# Mutating a minibinder against a DUF4145 domain protein

The target is an archaeal DUF4145 domain-containing protein, possibly just one domain of it. The site is a mostly helical surface, with hydrophobic side chains bordered by charged and polar ones.

Target sequence: MISEREKVQIFLMEIQDIDDQINKQEHMRALRGMRALIEGLCKEICRINGFKIPENPKIPNLSGTLISNKIIDGHMKSWFDAFYSIANEAAHNVDSGNIIDPRPEMRNGVFNTTIEIGNLLILQLITKI

Starting minibinder, 77 residues: PLTLAEFIRRNRFSPRYQLRDLLKVVEAYRSGELSFDGSSPEEQVREIARVFSEEIPGYVIEDDVLEAALRLLREEQ

At the start, a binder loop meets target I15, D19, N112, I115 and N119, helix 2 touches target L12, and helix 4 runs along target L123, I126, T127 and I129 to reach R5. Every structure here, and every gain, loss or tie, is a computed estimate, not a measurement.

Each mutant is built from, and compared with, the current lead, initially the starting design. Residues belong to the binder unless labelled as the target's.

## R16E, R20F and L73H

R to E at position 16, R to F at 20 and L to H at 73 give a large loss in predicted affinity. Loop residue R16 originally touches target I115 and hydrogen-bonds to target N112 and N119, while R20 and L73 make little or no contact. Glutamate may be unwelcome near target D19 and E116, but the mutant cannot be placed reliably enough to tell.

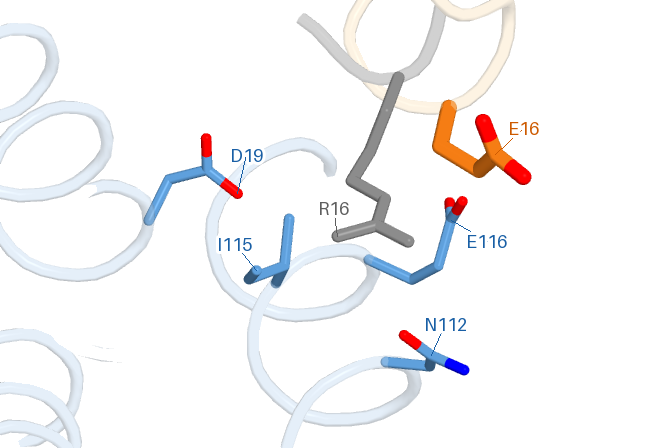
R to E at position 16 with target D19, N112, I115 and E116; close-ups show old side chains gray, new ones orange and target residues blue. Here and below, any dashes link polar atoms that lie close in one sampled model; the text goes by what most predictions agree on, which may be fewer bonds.

## R16F, D64E and A68G

In this model, R to F at position 16, D to E at 64 and A to G at 68 appear to worsen binding. Phenylalanine cannot make arginine's side-chain hydrogen bond, and in helix 4, glycine removes the methyl group resting on target I126. The new pose is uncertain, so these are only possible causes.

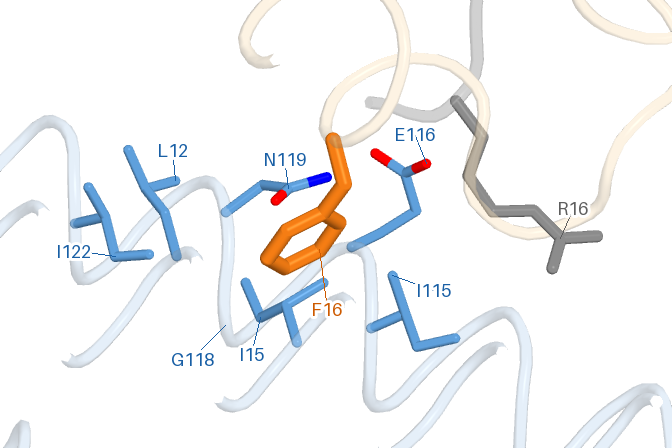
R to F at position 16, laid onto the earlier pose, with target I115, E116 and N119.

## Y17L, L23F and E62K

With Y to L at position 17, L to F at 23 and E to K at 62 in place, predicted binding rises sharply. On helix 2, L23 only grazes target L12, whereas F23 lies against target R5, V8, Q9 and L12. In the loops, K62 forms a salt bridge with target E116, and L17 touches target D19 without tyrosine's hydrogen bond. The unchanged L19 also gains target I122, L123 and I126.

Better hydrophobic burial is a plausible reason, though no mutation can be credited alone. This mutant becomes the current lead.

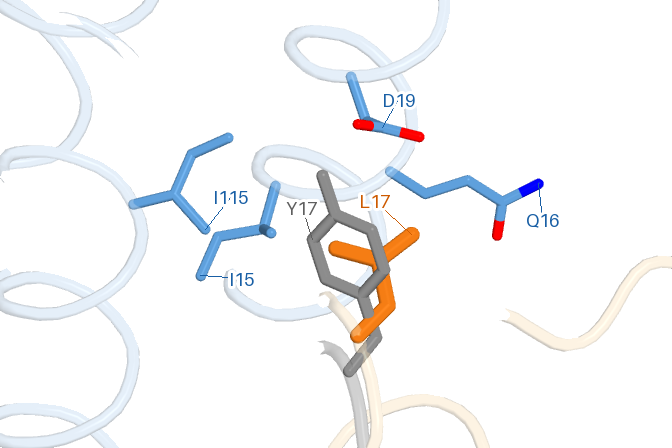
Y to L at position 17 with target I15, Q16, D19 and I115.

## L17I

The model says L to I at position 17 leaves the interface about as strong. Isoleucine adds target I15 and Q16, but helix 4 loses contacts with target I126 and I129, perhaps offsetting that. Leucine stays.

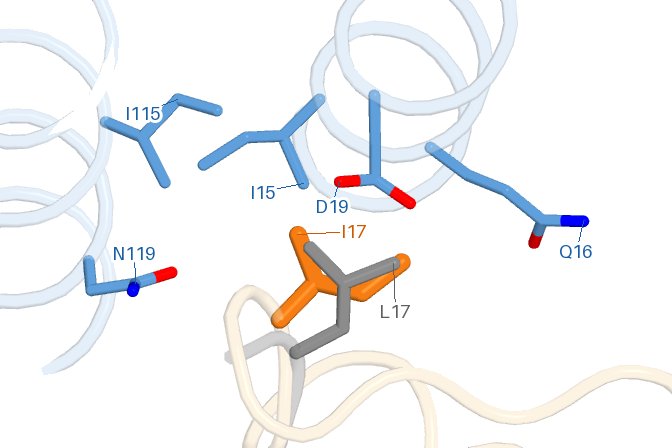
L to I at position 17 with target I15, Q16 and D19.

## L19M, R30V and D64W

Once L to M at position 19, R to V at 30 and D to W at 64 are introduced, the predicted interaction weakens greatly. M19 loses target L12, L123 and I126, and V30 lets go of target R5. W64 spreads over target N119, L120 and L123, possibly intruding where leucine sat well.

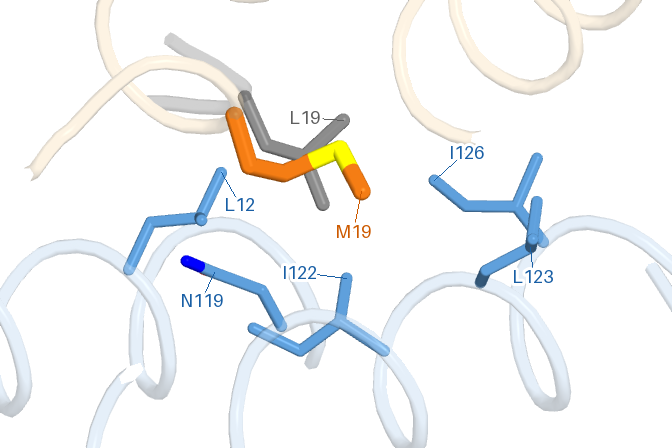
L to M at position 19 with target L12, N119, I122, L123 and I126.

## F23W

F to W at position 23 gives a gain in predicted affinity. The larger ring keeps target R5, V8 and L12 and extends to target I126 and I129. Spanning both sides of the site probably outweighs the contacts that L19, A68 and R71 give up. This mutant is now the current lead.

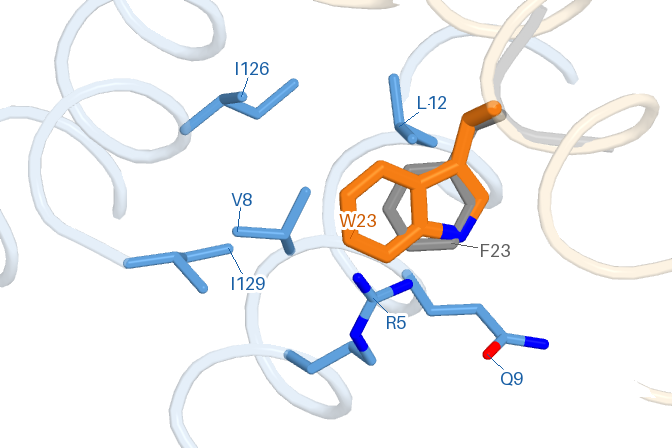
F to W at position 23 with target R5, V8, L12, I126 and I129.

## D37E

In this model, D to E at position 37 leaves binding no better or worse. Neither acid engages the target from this loop, and D37 stays.

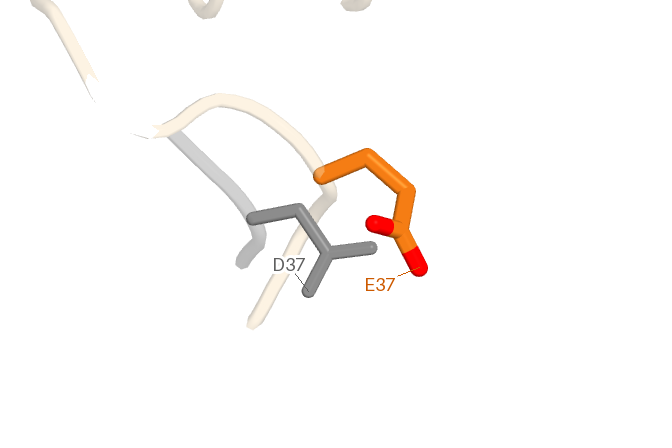
D to E at position 37, with no target residue near enough to draw.

## F52L

With F to L at position 52 in place, predicted binding stays level. This helix 3 position has no lasting target contact either way, and F52 is kept.

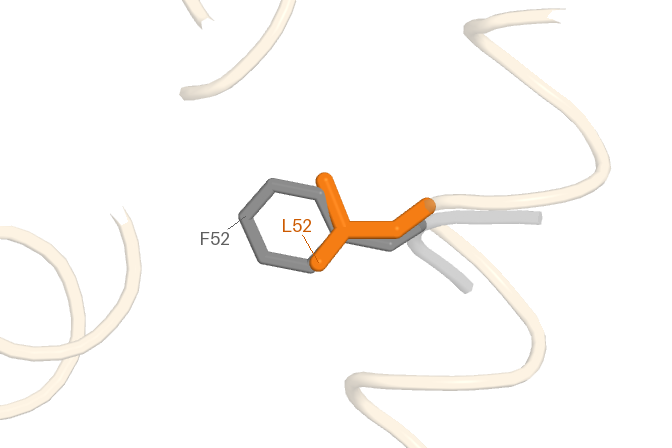
F to L at position 52, with no target residue near enough to draw.

## L17H, R71Y and E76S

The model says L to H at position 17, R to Y at 71 and E to S at 76 weaken the interface. H17 hydrogen-bonds to target D19 but loses target I15, and neighbouring R16 loses target I115 and N119. Y71 still bonds to the target backbone, and S76 gives up only a faint contact, so the disturbed loop may be the cost.

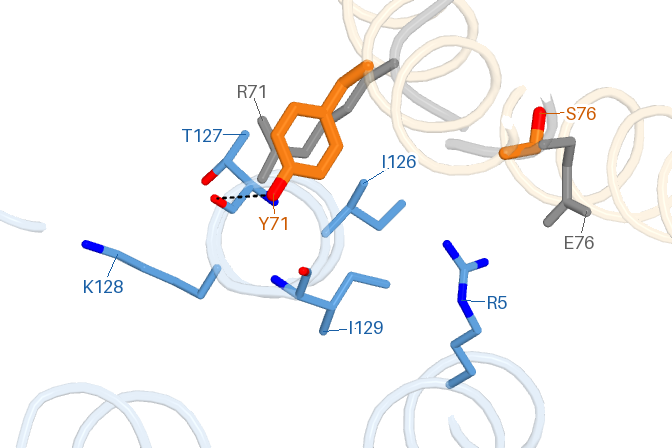
R to Y at position 71 and E to S at 76 with target R5, I126, T127 and I129.

## E27D, D64M and L72Y

Once E to D at position 27, D to M at 64 and L to Y at 72 are introduced, the modelled interaction weakens greatly. The shorter D27 loses the salt bridge to target R5, Y72 trades target I126 for R5, and W23 parts from target I129. M64 adds target L120, apparently too little to compensate.

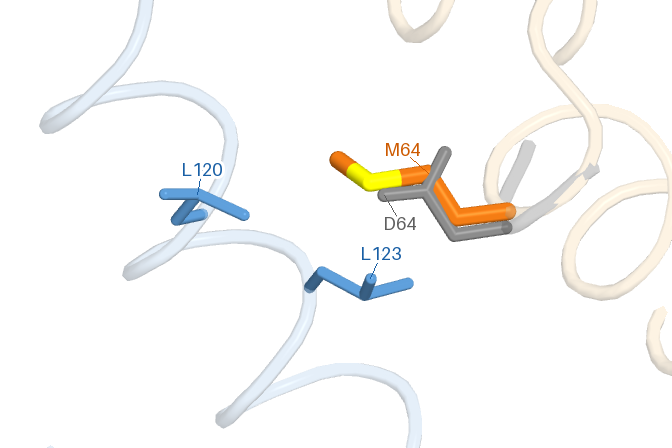
D to M at position 64 with target L120 and L123.

## W23F, L66K and E75A

W to F at position 23, L to K at 66 and E to A at 75 leave predicted affinity about even. F23 loses target I126 and I129, A75 loses a salt bridge to target R5, and position 66 stays out of contact. Meanwhile L19 regains target L12 and A68 regains target I126, which may make up for the smaller ring. The current lead stands.

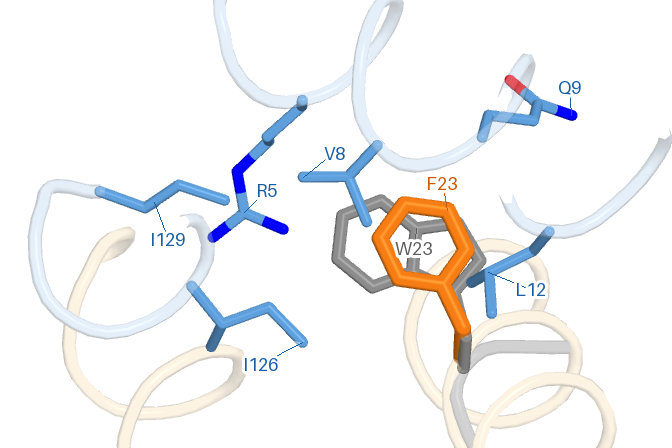
W to F at position 23 with target R5, V8, Q9, L12, I126 and I129.

## R16K, D64S and E75I

In this model, R to K at position 16, D to S at 64 and E to I at 75 appear to improve binding. K16 retains only the salt bridge that arginine makes with target D19, and S64 just brushes target L123. I75 swaps the salt bridge to target R5 for hydrophobic contact with target I129, while L19 gains target L12 and N119.

Removing acids beside a hydrophobic patch may lower the cost of shedding water, though the mutations are not separated. All three carry forward in the current lead.

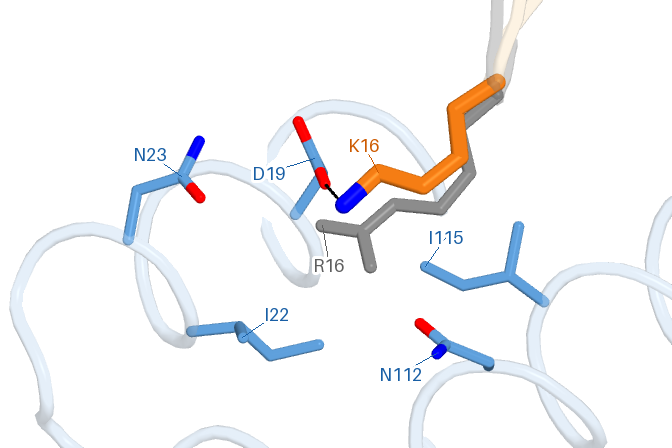
R to K at position 16 with target D19, N23, N112 and I115.

## R12G, W23F and K62P

With R to G at position 12, W to F at 23 and K to P at 62 in place, predicted binding falls steeply. The loops lose salt bridges from R12 to target D20 and from K62 to target E116, and F23 falls short of target I126 and I129. Since an earlier mutant tolerates this ring change, the loop mutations probably contribute, perhaps also through backbone shape.

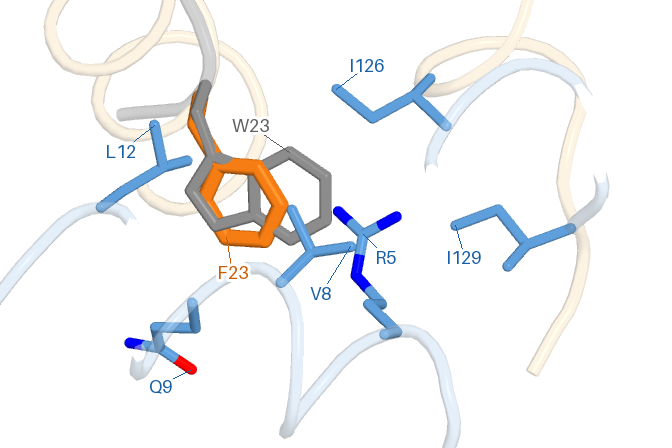
W to F at position 23 with target R5, V8, Q9, L12, I126 and I129.

## L19Y

The model says L to Y at position 19 greatly weakens the interface. Tyrosine loses target L12 and I122, and W23 comes off target I126. A long, flat ring seems to fit poorly where branched leucine nestles, and to disturb the tryptophan one helical turn away.

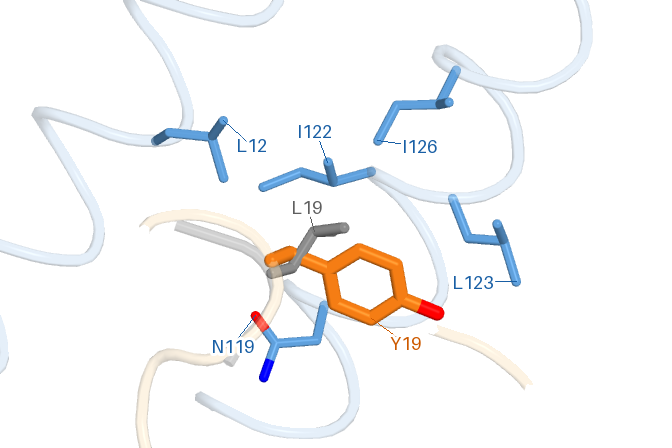
L to Y at position 19 with target L12, N119, I122, L123 and I126.

## W23Q

Once W to Q at position 23 is introduced, the predicted interaction weakens severely. Glutamine merely skims target R5 and the binder shifts, with L19 leaving target I126 and R20 losing its hydrogen bond to target Q16. A smaller, polar side chain apparently cannot replace the ring as an anchor.

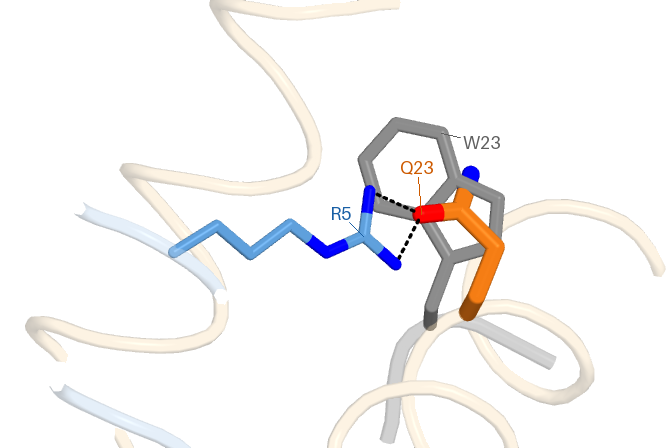
W to Q at position 23 with target R5, the old binder laid onto the new pose.

## K62F

K to F at position 62 leaves predicted affinity about unchanged. The salt bridge to target E116 disappears with nothing in its place, suggesting that it contributes little here. K62 stays.

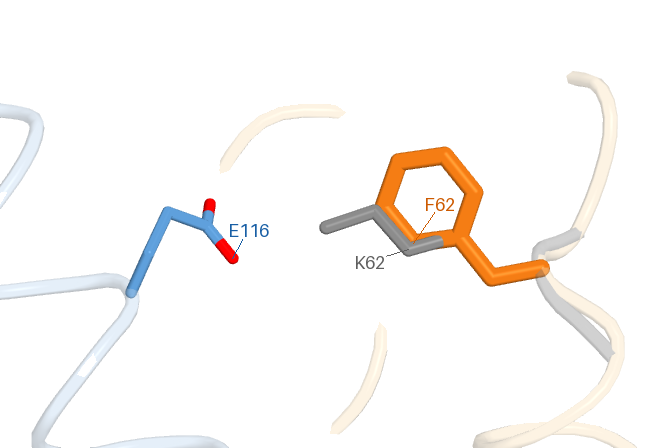
K to F at position 62 with target E116.

## L19F, S64M and A68F

In this model, L to F at position 19, S to M at 64 and A to F at 68 appear to make binding far worse. F68 covers target I122, L123 and I126, and M64 reaches target L120. However, F19 loses target L12 and I126, while W23 loses target I126 and its hydrogen bond to target Q9. The new rings probably crowd the same patch.

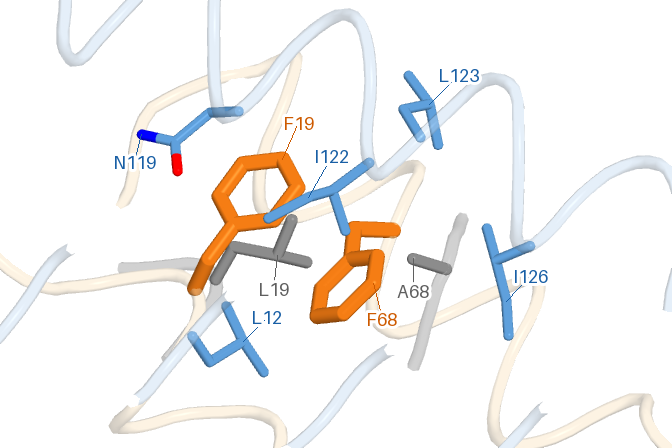
L to F at position 19 and A to F at 68 with target L12, I122, L123 and I126.

## What this target wants

The best design overall carries K16, L17, W23, K62, S64 and I75, and is predicted to bind far better than the start, with a confidently modelled interface.

Final sequence: PLTLAEFIRRNRFSPKLQLRDLWKVVEAYRSGELSFDGSSPEEQVREIARVFSEEIPGYVIKDSVLEAALRLLRIEQ

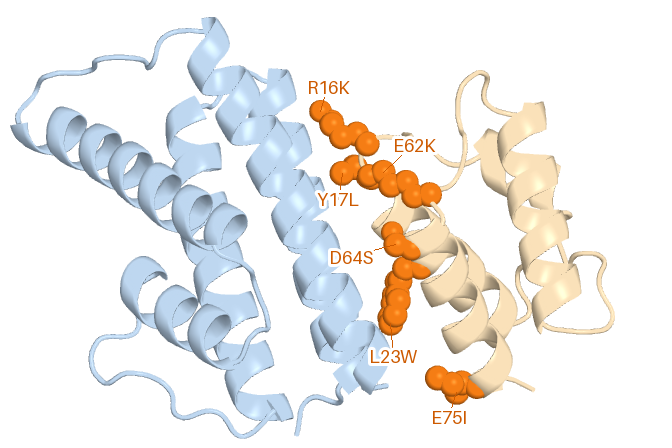
The final complex, target pale blue and binder pale orange, with side chains that differ from the start as orange spheres.

The predictions favor a hydrophobic core on helix 2. Position 23 does best with a large aromatic, preferably tryptophan, reaching from target V8 and L12 to I126 and I129. Position 19 does best with leucine, set among target L12, I122, L123 and I126.

Evidence around this core is less direct, because it comes from combined mutations. It favors small residues at 64 and 68, aliphatic ones at 17, 72 and 75, positive charges at 12 and 16 facing target D20 and D19, and glutamate at 27 facing target R5. Positions 37, 52 and 62 tolerate the single mutations tried.

The predictions argue against an aromatic at 19 or a smaller polar residue at 23 and, more tentatively, against an acid at 16 or added bulk at 64, 68 and 72, where new contacts come with losses at the core.